# A minibinder for the dissimilatory sulphite reductase D domain

The target, a bacterial dissimilatory sulphite reductase D domain-containing protein: MAVTPDEVADAMYEMVKEYQGKKKFKAGDLTKAMIQKYGEGEVDKKLCKTAIRTLMDSGRCVYTYFGGSFIELPPEEGVER

The starting binder, 68 residues long: SEGAIIASILRILKEYVENGLTDNEFMAKVRYAIEFDFDLDEDSPEFKKMSRFAQRKLKEAKAALANQ

The target site has a helical side, including Lys49, Ile52, Arg53 and Met56, and a strand side carrying Tyr63, Thr64, Tyr65 and Ser69. The binder lays its second helix across both, with further contacts from the following loop and helix 3.

All structures and binding changes here are computed, not measured. Each variant is built on the best design so far, called the reference.

## Helix 2 and the following loop

Met27Tyr/Tyr32Val/Phe36Gly: keep or toss? Binder Met27 rests on target Tyr65. Binder Tyr32 lies against target Met56 and hydrogen-bonds to Arg53 and Asp57, while binder Phe36 nestles among target Lys49, Ile52 and Arg53.

Result: Toss; predicted binding worsens greatly, and no reliable bound arrangement emerges. Removing the rings at 32 and 36 probably strips away buried surface, and glycine may loosen the helix.

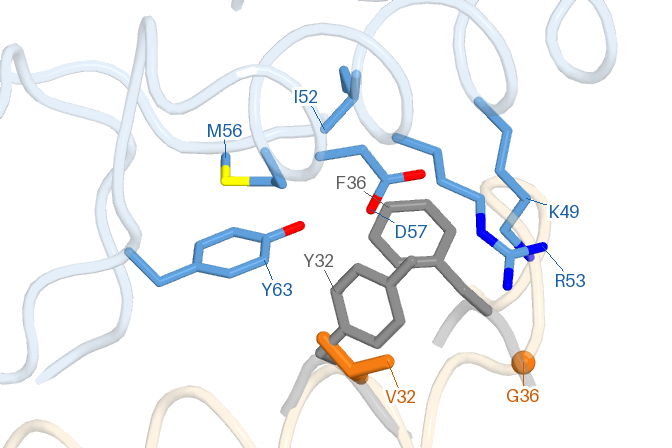
Tyr32Val/Phe36Gly overlaid on the reference pose near target Lys49, Ile52, Arg53 and Met56, with old side chains gray, new ones orange and target residues blue. In every panel, a dashed line is a polar contact in that particular model; a bond that most other predictions lack is treated as absent in the text.

Is Ala28Leu/Phe36Trp/Glu42Trp predicted to strengthen or weaken binding? Besides Phe36, it enlarges binder Ala28, which grazes target Tyr63, and the binder loop's Glu42, which brushes target Lys26, Ala27 and Gly28.

Result: Predicted to weaken it severely. The binder cannot be placed with confidence, perhaps because the added bulk has no room.

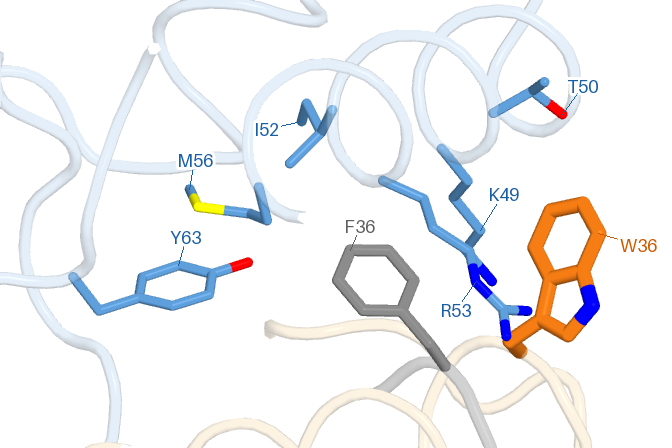
Phe36Trp beside target Lys49, Ile52, Arg53 and Tyr63.

Does Tyr32Phe/Phe36Leu/Asp39Glu damage binding? The binder gives up the hydroxyl of Tyr32 and the ring of Phe36, both beside target Arg53, and lengthens Asp39, which forms a salt bridge with target Lys49.

Result: It does; modelled binding suffers badly, leaving the complex uncertain. Each edit is conservative, so exact shape may matter here as much as chemical class.

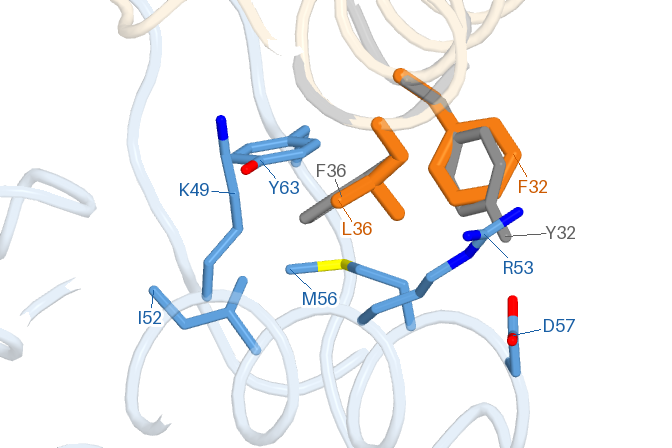
Tyr32Phe/Phe36Leu overlaid on the reference pose near target Ile52, Arg53 and Asp57.

What is the binding outcome of Phe36Glu/Asp41Tyr? Both original binder residues meet target Lys49, Phe36 through packing and Asp41 through a salt bridge.

Result: A large predicted reduction, with no dependable docking. Glutamate might seem suited to nearby lysine and arginine, but their hydrocarbon stems and target Ile52 probably favor a nonpolar partner.

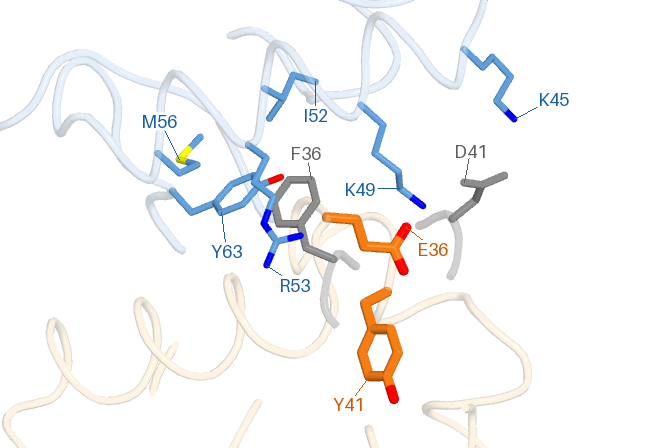
Phe36Glu/Asp41Tyr overlaid on the reference pose near target Lys45, Lys49 and Arg53.

If the reference acquired Ala28Ser/Phe36Tyr/Asp39Gly, which way would binding move? The binder gains hydroxyls at 28, near target Tyr63, and at 36, against target Ile52, and loses an acid paired with target Lys49.

Result: Far downward, by the prediction, with no convincing fit. A buried hydroxyl or the missing salt bridge could be responsible.

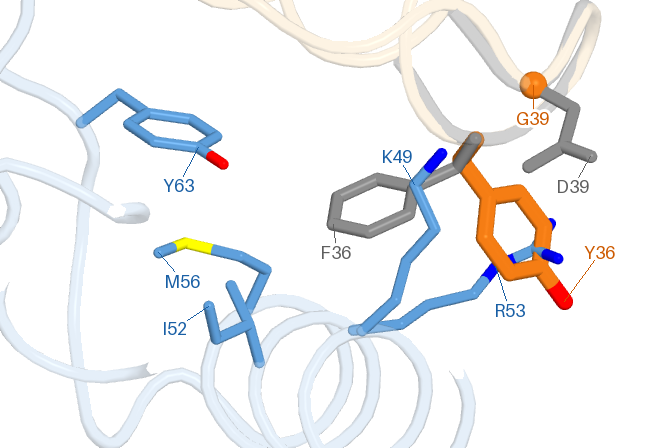
Phe36Tyr/Asp39Gly overlaid on the reference pose near target Lys49, Ile52 and Arg53.

Is Met27Trp/Ala28Trp better, worse or the same as the reference? Binder Met27 leans on target Tyr65, and binder Ala28 just reaches target Tyr63.

Result: Much worse in computed binding, and the binder's position is unresolved. Adjacent tryptophans may crowd the target's tyrosines instead of stacking on them. The starting design remains the reference.

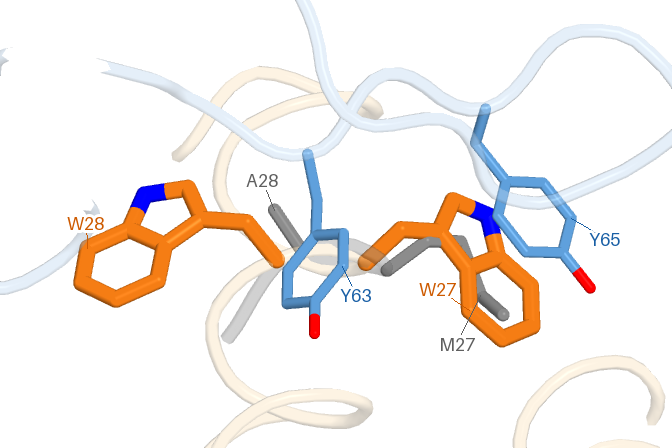
Met27Trp/Ala28Trp overlaid on the reference pose near target Tyr63 and Tyr65.

## Facing the target's strands

Ser8Ala/Glu35Ala: keep or toss? Binder Ser8, in helix 1, has no lasting target contact. Binder Glu35 hydrogen-bonds to target Tyr63 and, through its backbone, to Lys49.

Result: Keep; predicted binding improves, and this becomes the reference. Ala35 retains the backbone bond but drops the one to target Tyr63. Binder Tyr32 now lies against that ring, binder Arg31 shifts its packing from it to target Tyr65, and binder Ala28 meets target Thr64. Hydrogen bonds from binder Asn24 to the target's Tyr65 backbone and from binder Tyr32 to target Arg53 disappear. Trimming the glutamate may let the helix reseat, although either alanine could also stabilize the fold.

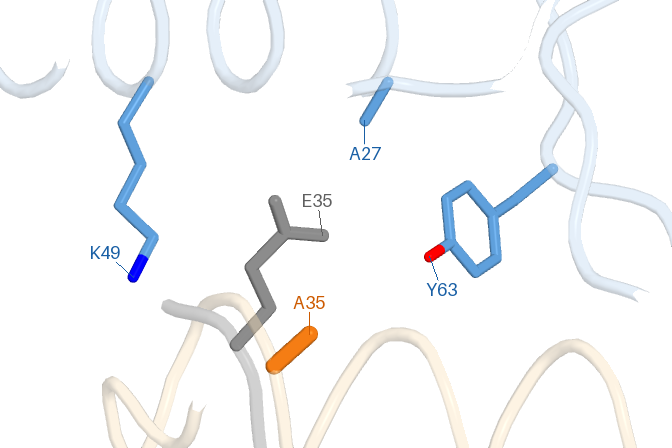
Glu35Ala beside target Ala27, Lys49 and Tyr63.

Should we expect Asn24Asp/Ala35Gly to strengthen or weaken binding? Binder Asn24 now only skims target Tyr65, and binder Ala35 bonds through its backbone to target Lys49.

Result: Predicted to weaken it sharply, with no trustworthy complex. Glycine could make the same bond, so its flexibility is a likelier problem, as is the new charge at 24.

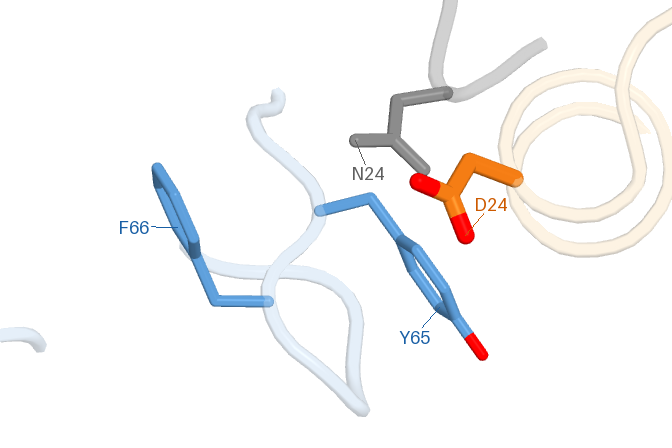
Asn24Asp beside target Tyr65 and Phe66.

Does Arg31Glu/Gln55His damage binding? Binder Arg31 lies against target Tyr65 and hydrogen-bonds to Ser69. Binder Gln55, in helix 3, hydrogen-bonds to the same tyrosine.

Result: It doesn't; modelled binding improves, and both edits join the reference. Glu31 keeps arginine's contacts despite the reversed charge. His55 keeps its hydrogen bond and adds packing against target Tyr65, while binder Ala28 settles onto target Tyr63. The histidine ring may cover Tyr65 better, and an acid may suit this lysine-rich site, but the contributions cannot be separated.

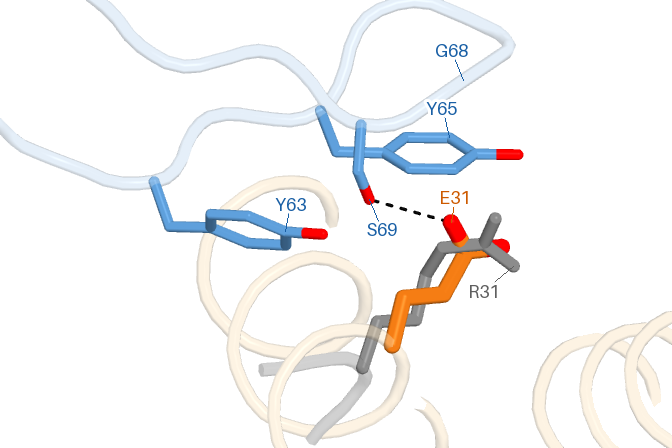
Arg31Glu beside target Tyr63, Tyr65 and Ser69.

## The helical side and the rim

What happens to binding with Glu2Asp/Phe36Leu? Binder Glu2 has no regular partner on the target. Binder Phe36 now touches target Ala27, Lys49, Ile52 and Tyr63, and its backbone hydrogen-bonds to Arg53.

Result: A predicted reduction. Leu36 bonds through its backbone to target Lys49 and Arg53, but its side chain packs against Lys49 alone, and binder Ala28 loses target Tyr63. Leucine apparently cannot span the space the ring fills.

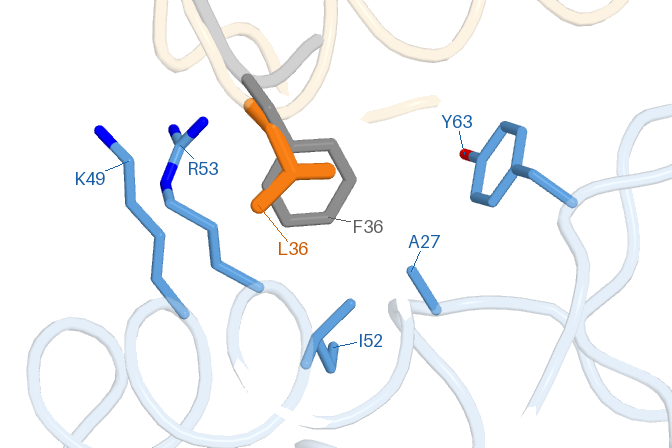
Phe36Leu among target Ala27, Lys49, Ile52, Arg53 and Tyr63.

Suppose the reference acquires Asn19Lys/Asp37Asn/Lys62Arg: where does binding go? None of these binder residues, one in each helix, holds a persistent target contact, though Asp37 pairs with target Arg53 in the starting design.

Result: Upward, by the prediction, so this is the new reference. The replacements make no lasting contacts either, and the contacts do not explain the gain.

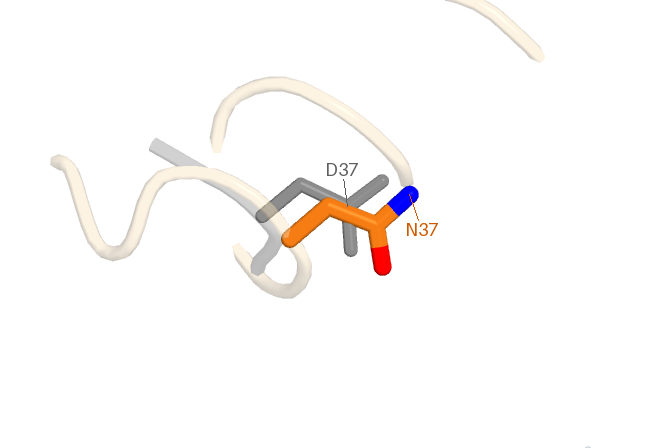
Asp37Asn, with no target residue close enough to be drawn.

Is Met27Tyr/Leu40Phe/Glu42Lys better, worse or the same? Binder Met27 still rests on target Tyr65. In the binder's loop, Leu40 grazes target Lys49 and Glu42 now hydrogen-bonds to target Tyr63.

Result: Far worse in predicted binding, with no clear placement. Lysine at 42 may forfeit that bond and repel target Lys26, though either new ring could also interfere.

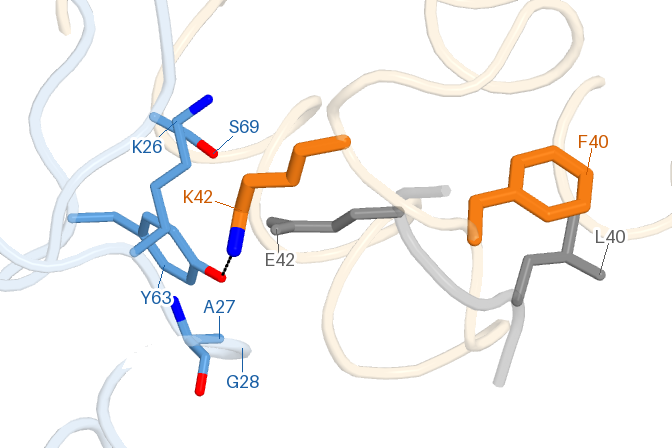
Leu40Phe/Glu42Lys near target Lys26, Ala27 and Tyr63.

## Along the face of helix 2

Glu31His/Phe36Leu: keep or toss? Binder Glu31 contacts target Tyr65 and Ser69, while binder Phe36 fills the space by target Ile52.

Result: Toss; computed binding worsens drastically, and the bound geometry is uncertain. The fall exceeds that of Glu2Asp/Phe36Leu, hinting that His31 adds a cost, though the reference has changed in between.

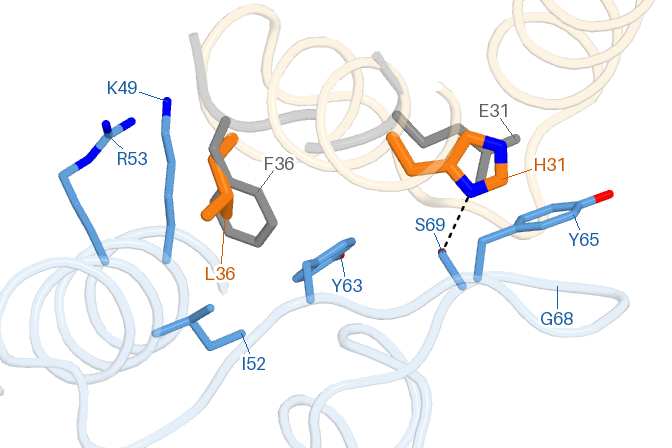
Glu31His/Phe36Leu near target Lys49, Ile52, Tyr65 and Ser69.

Is Asn24Asp/Met27Leu/Phe36Gln predicted to strengthen or weaken binding? Binder Asn24 and Met27 both touch target Tyr65, with Asn24 again bonded to its backbone, and binder Phe36 sits against target Ile52.

Result: Predicted to weaken it greatly, without a credible complex. Glutamine puts a polar group into a largely nonpolar contact, and aspartate lacks asparagine's hydrogen-bond donor, so both ends of the interface may suffer.

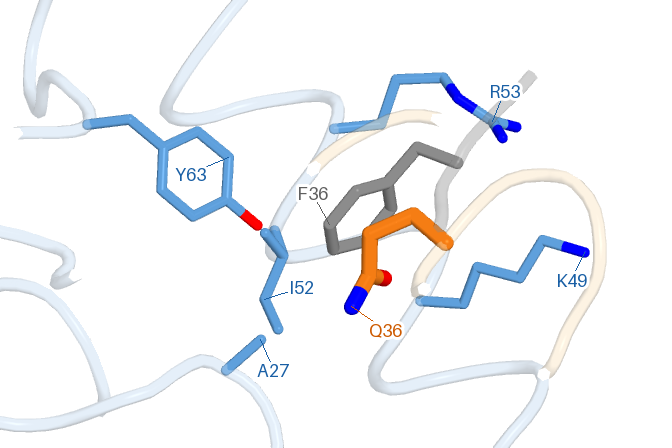
Phe36Gln among target Ala27, Lys49, Ile52 and Tyr63.

Does Met27Tyr/Glu31His damage binding? Both original binder residues lie against target Tyr65, and Glu31 also bonds to target Ser69.

Result: It does; predicted binding suffers. The new residues keep those contacts, and binder Asp39 gains a salt bridge to target Arg53. However, binder Asn24 and His55 lose their hydrogen bonds to target Tyr65, and binder Ala28 leaves target Tyr63. The added rings seem to fit at their neighbors' expense.

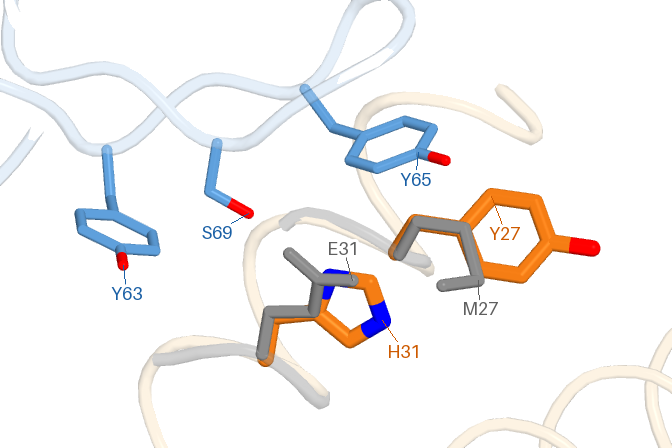
Met27Tyr/Glu31His beside target Tyr63, Tyr65 and Ser69.

What is the binding outcome of Glu31His/Phe36Met/Glu46Ala? Binder Glu31 meets target Tyr65 and Ser69, and binder Phe36 reaches from target Ile52 to Ala27 and Tyr63. Binder Glu46, in helix 3, has no stable target contact.

Result: A large predicted reduction. His31 keeps its partners, and Met36 touches target Lys49 and Ile52 but misses Ala27 and Tyr63. Binder Asn37 gains a hydrogen bond to target Arg53, yet binder Ala28 and Ala35 lose target Tyr63 and Lys49, respectively. A flexible hydrophobic chain appears to be a poor substitute for the ring, though the other edits may share the blame.

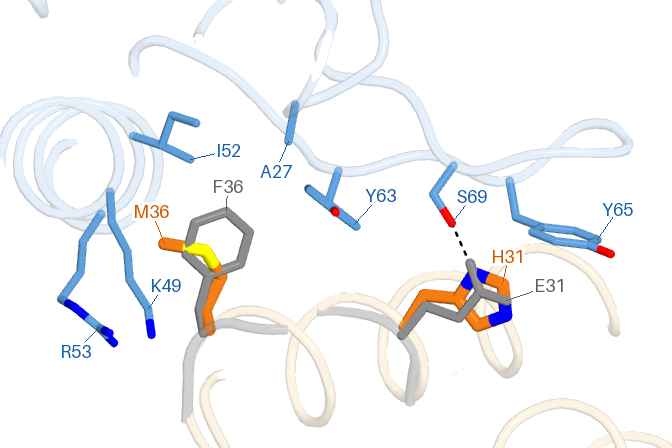
Glu31His/Phe36Met near target Ala27, Lys49, Ile52, Tyr63 and Tyr65.

## The whole interface

The best design carries Ser8Ala/Asn19Lys/Arg31Glu/Glu35Ala/Asp37Asn/Gln55His/Lys62Arg. It has a confidently modelled interface and is predicted to bind far better than the start.

Its sequence: SEGAIIAAILRILKEYVEKGLTDNEFMAKVEYAIAFNFDLDEDSPEFKKMSRFAHRKLKEARAALANQ

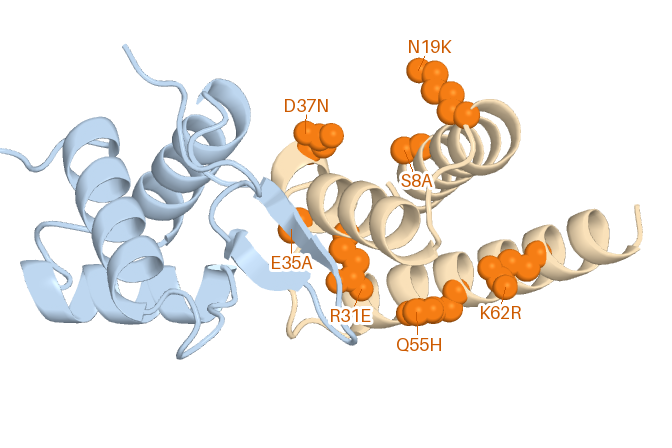
The final complex, with the target pale blue, the binder pale orange and side chains that differ from the start as orange spheres.

What does this target want? The predictions favor phenylalanine at binder position 36, set among target Ala27, Lys49, Ile52 and Tyr63. Every variant replacing it fares worse, although each carries other edits too. Beside it, the favored binder has Tyr32 over target Met56 and Tyr63, and small alanines at 28 and 35.

Around target Tyr65, the predictions favor a mix of packing and hydrogen bonds from binder Asn24, Met27, Glu31 and His55, with Glu31 also reaching target Ser69. The binder's loop keeps its acids at 39 and 42, for target Lys49 and Tyr63.

Judging from combined edits, the predictions disfavor glycine in helix 2, bulky side chains at 27 and 28, histidine at 31, aspartate at 24 and, most consistently, giving up Phe36.